# Varying a nanobody against ZapA

The target was the cell division protein ZapA from Clostridia, possibly a single domain of it: MDKTRTIVNICGKEYVMAGFESEEYIHRVAIYVDRKMSELKSQYVSLNLSTLAVLTAVNIADDLLKLQDKHEILNGEFAQLVEEVKSLRADAYAEKESRRSNVSHLNKQGKGALFEGYK

Here is the starting nanobody, numbered sequentially along its chain: QVQLQESGGGLVQPGGSLRLSCAASGSSISIYFVGWYRQDPGKGRELVALITTSGRTDYAGSVKGRFTISRDNAKNTVYLEMSSLKPEDTAVYYCNADLPFIDVDPIEFWGQGTQVTVSS

This is the structural model for those sequences.
């Protein structure tokens, strides 16, 4: 695990960014921040850099919290789907055991017409 | 800002052991990723061991199994225990502290280093 140092541009200014992430990831972070900050700057004429940075951070935090809420909903839906799959697998096993018993009875009767395989 | 002071270097025979200390002041060492680096004359610094804020460790392949990094937050100190030392481990050893997040325009603090010499 190596420390990465790289130069990025955010809203017209260069910074050195450093961390224990890949250079590609650090640039992804910088590009994201640059895009958000530039969008807000275009909407708010004459904001100083300090206020623009706070506004950018607030809006990134808002996006994060909304994503976290959506993730929690999806986790709940996933848990529900897992239980449904378990139920379907139990039903399929019970049907398979029932068919094994029925096939034994049909083999005594000696007819293979079901082998024609429609569906 | 954190200030770092290395100690524990010296002259040792091949196969010997040393314990380096990195004492921190000005800030708690517990909030940093701490790394031990070494430097041969004329070369850049090589990271040899790292300990994260959660206590996870990582090592360079050349020292894995021989070096152990540890942290004592109560003493505000990080250690590098070096065993089975080889002549190629001869270097100046530095500790460095980094915040665990992606930093912007970081100010680097290095101690002055401690010499480790492995020779018969």
């Amino acid at each position: 695990m190596d420390k990465t140092r790289t130069i990025v541009n955010i809203c017209g200014k260069e910074y050195v960014m450093a961390g224990f992430e890949s250079e590609e990831y650090i640039h992804r972070v910088a590009i994201y921040v640059d895009r958000k900050m530039s969008e807000l700057k275009s909407q708010y004429v004459s904001l100083n850099l300090s206020t623009l940075a706070v506004l950018t951070a607030v809006n990134i935090a808002d996006d994060l919290l909304k994503l976290q809420d959506k993730h929690e909903i999806l986790n709940g839906e996933f848990a529900q789907l897992v239980e449904e799959v378990k139920s379907l697998r139990a039903d399929a096993y019970a049907e398979k055991e029932s068919r094994r018993s029925n096939v034994s009875h049909l083999n005594k009767q000696g007819k293979g017409a079901l082998f024609e395989g429609y569906k | 800002q954190v200030q770092l002071q290395e100690s524990g270097g010296g002259l040792v025979q091949p196969g010997g052991s040393l314990r380096l200390s990195c004492a921190a002041s000005g800030s708690s060492i517990s909030i940093y990723f701490v790394g031990w680096y070494r430097q041969d004359p004329g070369k850049g610094r090589e990271l040899v061991a790292l300990i994260t804020t959660s206590g996870r460790t990582d090592y360079a392949g050349s020292v894995k199994g021989r070096f152990t990094i540890s942290r004592d937050n109560a003493k505000n100190t990080v250690y590098l225990e070096m065993s089975s030392l080889k002549p190629e481990d001869t270097a100046v050893y530095y500790c460095n502290a980094d915040l665990p997040f992606i930093d912007v325009d970081p100010i680097e603090f290095w101690g002055q280093g401690t010499q480790v010499t492995v020779s018969s």

All structures and changes in binding were predicted by computer, and none was measured in the lab.

## I102E/E108D

The binder bearing I102E/E108D was predicted to engage ZapA far less tightly than the starting design, our reference. In the binder's CDR3, I102 had rested against target M17, E21 and Y25, while E108 had formed a salt bridge with target R5. The variant could not be placed reliably. Perhaps a negative charge was unwelcome beside methionine and glutamate, or the shorter aspartate fell short of the arginine.

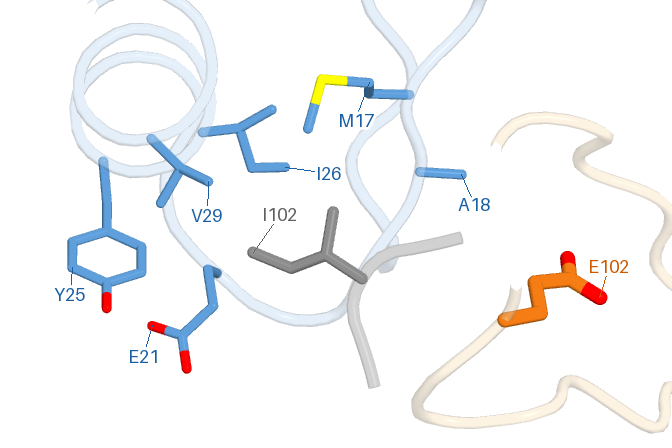
I102E is overlaid on the reference pose near target M17, E21 and Y25, with the old side chain gray, the new one orange and target residues blue. Here and below, any dashes link polar atoms that lie close in one sampled model; some don't hold up in repeat predictions, and the text doesn't count them.

## F33P/D103L

The F33P/D103L change seemed to hurt predicted binding badly. F33, in CDR1, had leaned on target F20, and the backbone of D103, in CDR3, had hydrogen-bonded to that of target A18. No trustworthy complex emerged. Proline removes the aromatic ring and constrains the backbone, which may have mattered, though the leucine could have contributed too.

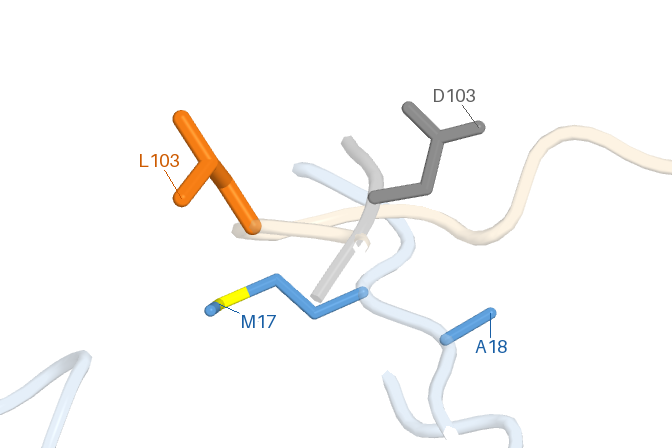
D103L is laid onto the reference pose beside target M17 and A18.

## D98M/I102V/P106F

D98M/I102V/P106F, all in CDR3, was flagged for a large predicted affinity loss. The binder's D98 had touched target F20 and formed a salt bridge with target K3, which methionine cannot do. The other mutations shrank the side chain facing target M17 and enlarged the one facing target V16. The binding geometry was uncertain, and the effects could not be separated.

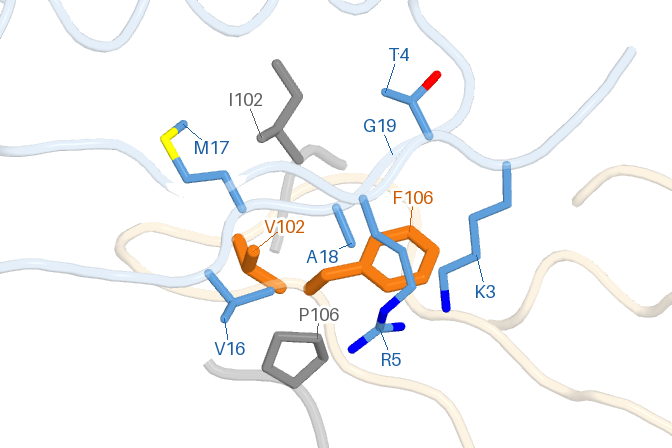
I102V/P106F is overlaid on the reference pose near target R5, V16, M17 and A18.

## L50F/D98L

With L50F/D98L, the binder was expected to hold ZapA much more weakly than the reference did. L50, in CDR2, had nestled against target M1 and F20, where a rigid ring might fit poorly. There was no dependable structure to inspect, but losing the negative charge opposite target K3 was again a plausible cost.

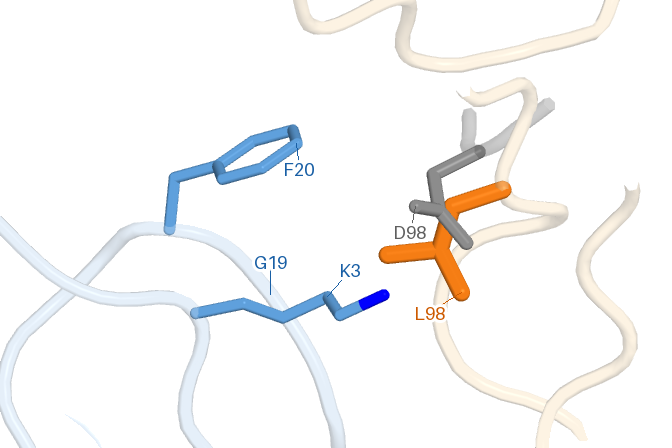
D98L appears with target K3, G19 and F20.

## L50R/I102L/D103S

L50R/I102L/D103S appeared to help modelled binding, and this variant became the reference. The binder's R50 kept contact with target F20 and hydrogen-bonded to the backbone of target M1; arginine's long stem and polar tip suit that double job. L102 stayed against target M17 but exchanged E21 and Y25 for the hydrophobic helix residues I26 and V29. S103 preserved the backbone bond to target A18. The new contacts offered a reasonable explanation, although no single mutation could take the credit.

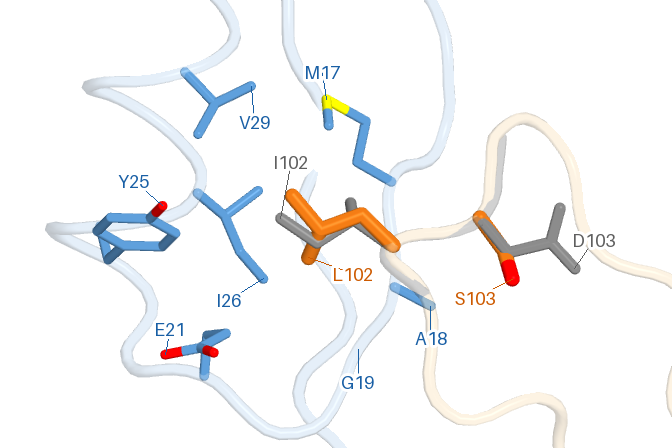
I102L/D103S is shown among target M17, A18, I26 and V29.

## F33M/L99V/D105V

For F33M/L99V/D105V, the prediction signalled a large drop in affinity. M33 still met target F20, and V99 grazed it as leucine had. In CDR3, however, D105 had lain against target Y15 and hydrogen-bonded to the backbone of target V16, whereas valine made no lasting contact. The binder's P106 also left target V16. New contacts from L102 to target G19 and V104 to target M17 apparently did not compensate for this loosened grip on the strand.

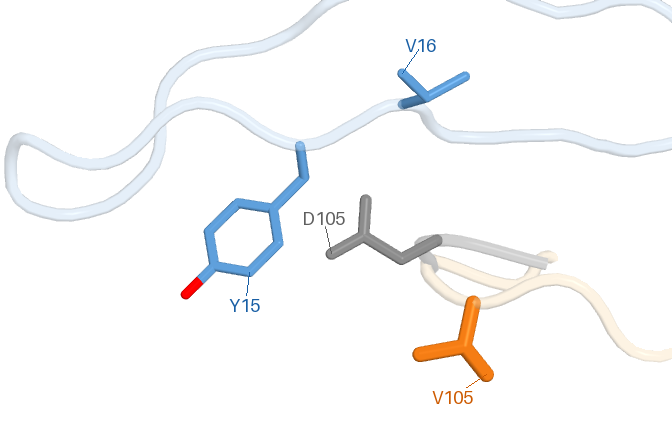
D105V is shown beside target Y15 and V16.

## F33L/T52Y/D105N

The variant carrying F33L/T52Y/D105N was predicted to bind less tightly than the reference. L33 retained contact with target F20, and N105 kept the aspartate's contacts with target Y15 and V16. In CDR2, Y52 brushed target M1 where threonine had made no steady contact, and the binder's D58 lost its hydrogen bond to that residue's backbone. That loss may have contributed.

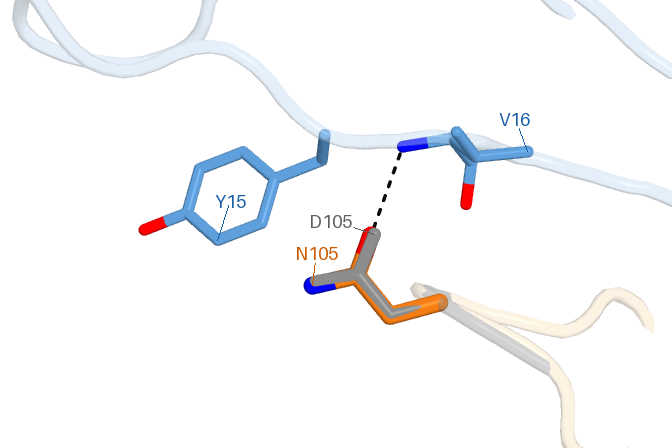
D105N appears next to target Y15 and V16.

## R50W/D58V

The R50W/D58V change seemed to weaken computed binding. Both original CDR2 residues had hydrogen-bonded to the backbone of target M1. Tryptophan still leaned on target F20 and valine skimmed target M1, but both bonds were gone. This suggested that the exposed start of the target chain favored polar partners over extra hydrophobic surface.

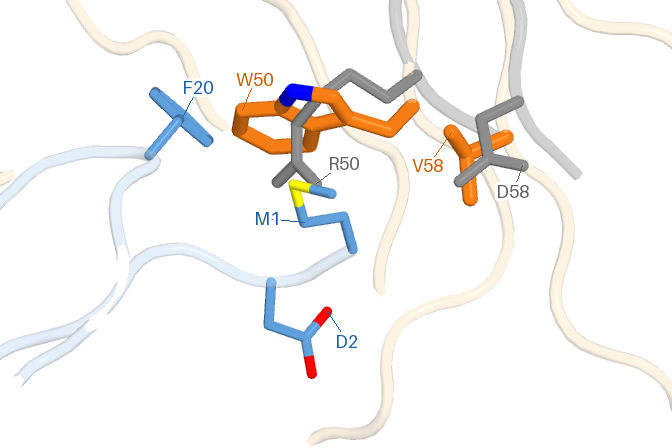
R50W/D58V is shown with target M1, D2 and F20.

## R50P/L102G/S103L

R50P/L102G/S103L drew a flag for a steep loss of predicted affinity, with no convincing placement on ZapA. Proline could not supply the arginine's hydrogen bond to target M1, and glycine removed the side chain that had met target M17, I26 and V29. Either could have been costly, as could a bulkier residue at binder position 103, opposite target A18.

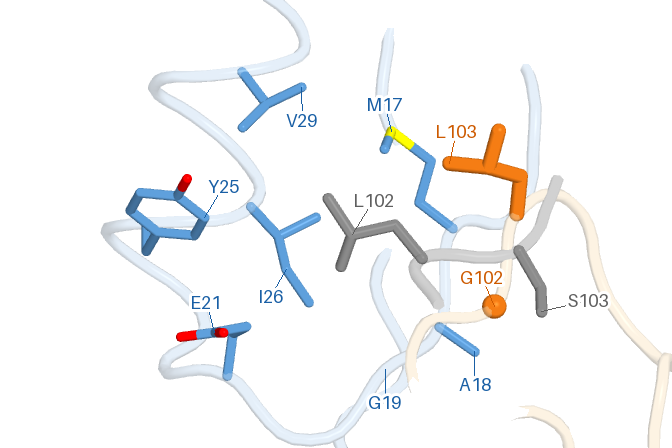
L102G/S103L is laid onto the reference pose near target M17, A18, I26 and V29.

## F33L/R50L/L99W

The binder with F33L/R50L/L99W was modelled as engaging far less tightly than the reference. L33 still touched target F20, and W99 traded leucine's faint contact there for a backbone hydrogen bond with target K3. But L50 merely rested on target M1, giving up the arginine's hydrogen bond and its contact with target F20. The binder's D58 lost its bond to target M1 too, again hinting that these polar links mattered.

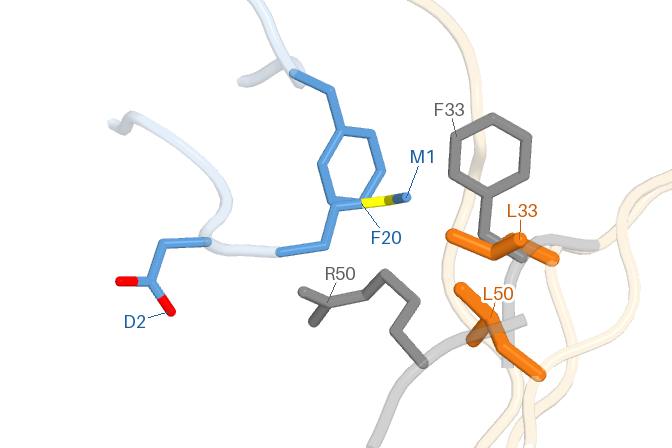
F33L/R50L appears beside target M1, D2 and F20.

## F33Y/D98R/P106R

F33Y/D98R/P106R looked very damaging in the prediction and gave no reliable complex. R98 put a positive charge where aspartate had paired with target K3, so repulsion was a likely problem. R106 replaced a compact ring against target V16 with a long, charged chain. Any effect of the hydroxyl added at binder position 33, near target F20, could not be distinguished.

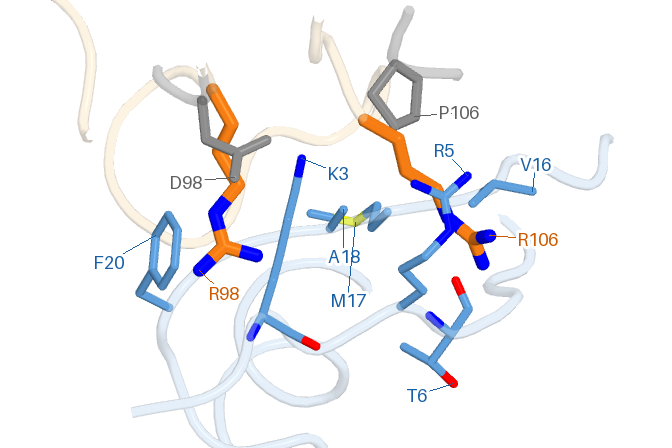
D98R/P106R is overlaid on the reference pose near target K3, R5, V16 and F20.

## F33Y/F101R

F33Y/F101R was flagged for a predicted affinity gain and was carried forward as the reference. Y33 kept an aromatic ring against target F20 and also reached target M1. In CDR3, F101 had only grazed target A18, and R101 similarly skimmed target A18 and G19. The tyrosine's wider contact may have helped, but so may replacing a little-used hydrophobic ring with a water-friendly side chain.

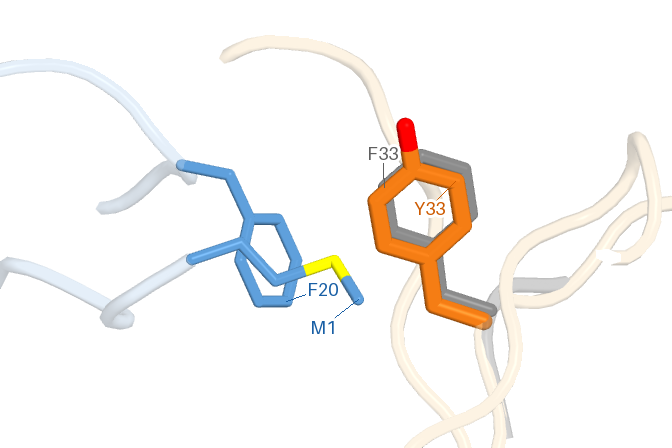
F33Y is shown with target M1 and F20.

## D98E/R101L/L102E

With D98E/R101L/L102E, the binder was expected to engage much less tightly than the new reference, and its position was unresolved. L102 had been lying against target M17, E21, I26 and V29, a largely hydrophobic patch with an acidic member that probably suited glutamate poorly. E98 kept the charge facing target K3 but lengthened its reach, while R101L altered a marginal contact.

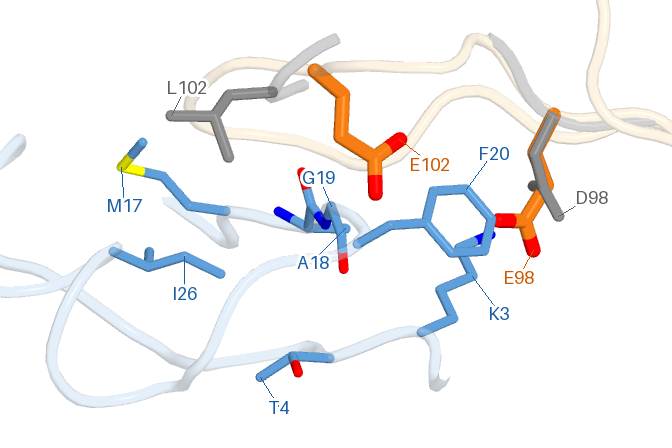
D98E/L102E is laid onto the reference pose near target K3, M17, F20 and I26.

## R101S/L102D/P106S

The R101S/L102D/P106S change seemed to hurt modelled binding severely, leaving no credible arrangement of the two proteins. The binder's R101 had made only light contact, so suspicion fell more on the other mutations. Aspartate brought a charge to the patch around target M17 and I26, and serine removed the ring that had rested on target V16.

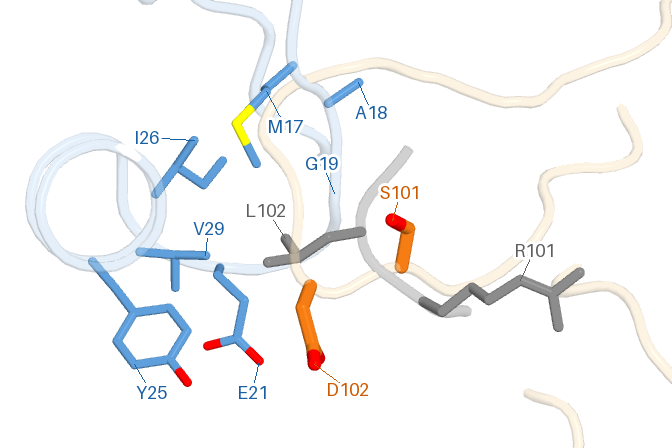
R101S/L102D is overlaid on the reference pose near target M17, A18, E21 and I26.

## P100L/L102E/V104A

For P100L/L102E/V104A, the computation pointed to a large affinity loss. The binder's P100 had only brushed target F20, though it may have shaped CDR3, and V104 had contacted target Y15 with more surface than alanine offers. New contacts could not be read with confidence. Once more, an acid at binder position 102 accompanied a large loss, though never as the sole mutation.

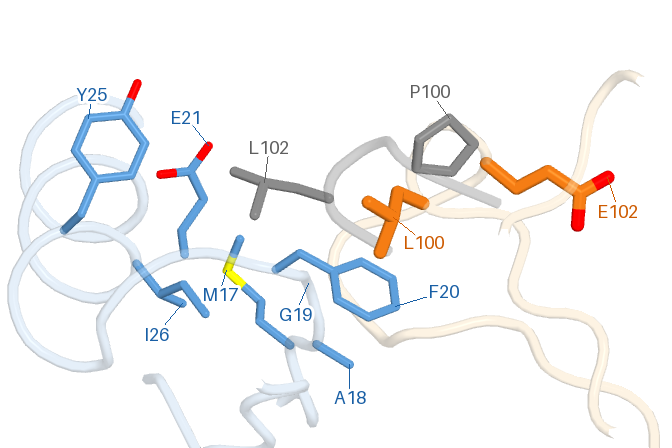
P100L/L102E is laid onto the reference pose near target M17, F20, E21 and I26.

## R50V/R101K

The binder bearing R50V/R101K was predicted to hold ZapA less tightly than the reference. K101 kept the positive charge and the faint contacts with target A18 and G19. V50 touched target M1 but lacked the arginine's hydrogen bond and no longer reached target F20, making it the likelier cause.

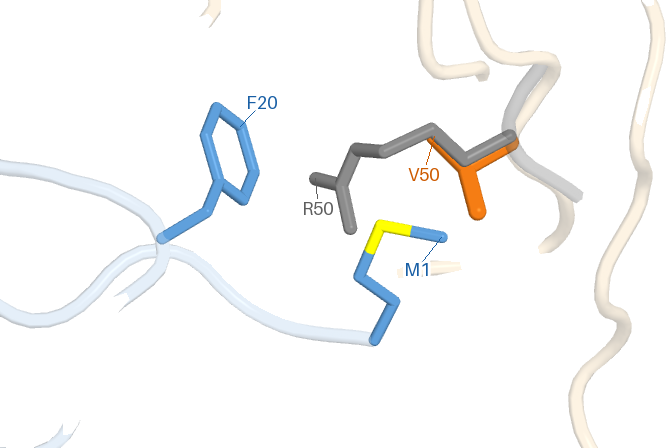
R50V appears beside target M1 and F20.

## R56H/D58E/L102V

R56H/D58E/L102V appeared to reduce computed binding sharply. In CDR2, H56 lost a glancing contact with target M1. E58 kept its hydrogen bond and pressed against target M1, but approached the like charge of target D2. V102 only skimmed its neighbors and no longer reached target I26 or V29. The binder's V104 gained contact with target M17, while D105 slipped off target Y15 and P106 off target V16. Repulsion and looser packing may both have counted.

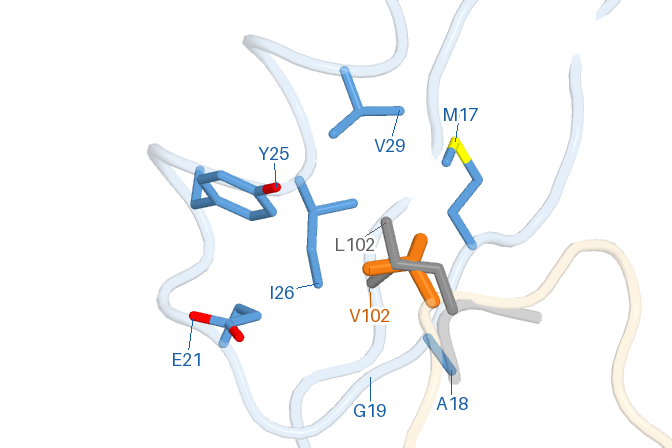
L102V is shown among target M17, E21, Y25, I26 and V29.

## Y33V/R50T/D105N

Y33V/R50T/D105N raised a flag for lower predicted affinity. V33 kept target F20 but lost target M1, and T50 retained only a faint touch on the latter. N105 again preserved the contacts with target Y15 and V16, so the shortened side chains seemed the better explanation, although a cost from removing the aspartate's charge could not be excluded.

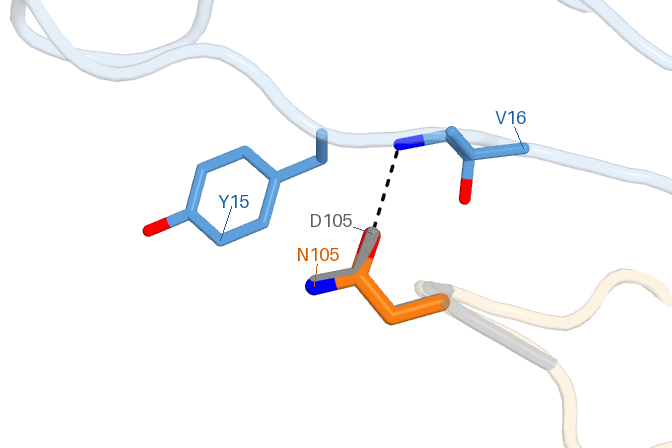
D105N is drawn with target Y15 and V16.

## R56K/S103G/E108D

The variant with R56K/S103G/E108D was expected to bind far less tightly than the reference. K56 lost a light contact with target M1, and D108 lost the salt bridge to target R5, plausibly because it was too short. G103 kept the backbone bond to target A18 but may have made the loop more flexible. The binder's P106 gained contact with target A18, while D105 came away from target Y15.

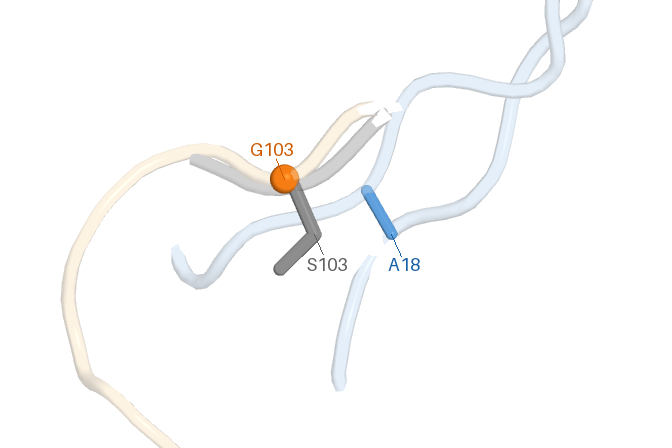
S103G is shown beside target A18.

## What ZapA wanted from a binder

The best design overall carried F33Y/L50R/F101R/I102L/D103S. It was predicted to bind better than the start, with moderate confidence in the modelled interface.

Its sequence was: QVQLQESGGGLVQPGGSLRLSCAASGSSISIYYVGWYRQDPGKGRELVARITTSGRTDYAGSVKGRFTISRDNAKNTVYLEMSSLKPEDTAVYYCNADLPRLSVDPIEFWGQGTQVTVSS

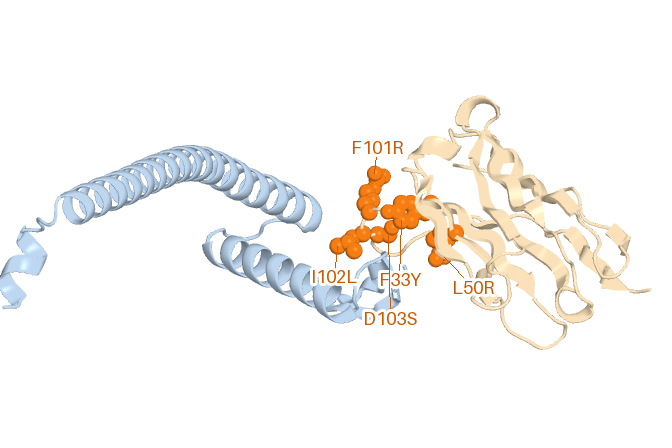
The whole final complex shows ZapA in pale blue and the binder in pale orange, with side chains that differ from the start as orange spheres.

Because mutations always came in groups, the preferences at individual positions remained inferences. The predictions favored a CDR3 running along the target strand, with backbone bonds from binder S103 and D105 to target A18 and V16, and with binder V104 and P106 against target Y15 and V16. At binder position 102 they favored leucine, hydrophobic and able to reach target I26 and V29. Acids of suitable length flanked this stretch, with binder D98 pairing with target K3 and binder E108 with target R5.

Around target M1 and F20, the predictions favored an aromatic residue at binder position 33, tyrosine in the best design, together with R50 and D58 to hydrogen-bond to the target backbone.

They disfavored binders with acidic or smaller residues at 102, any tested replacement of D98 or R50, valine at 105, or a shortened acid at 108. Overall, modelled binding was best when hydrophobic side chains reached the target's hydrophobic patches while its charges and exposed backbone kept their polar partners.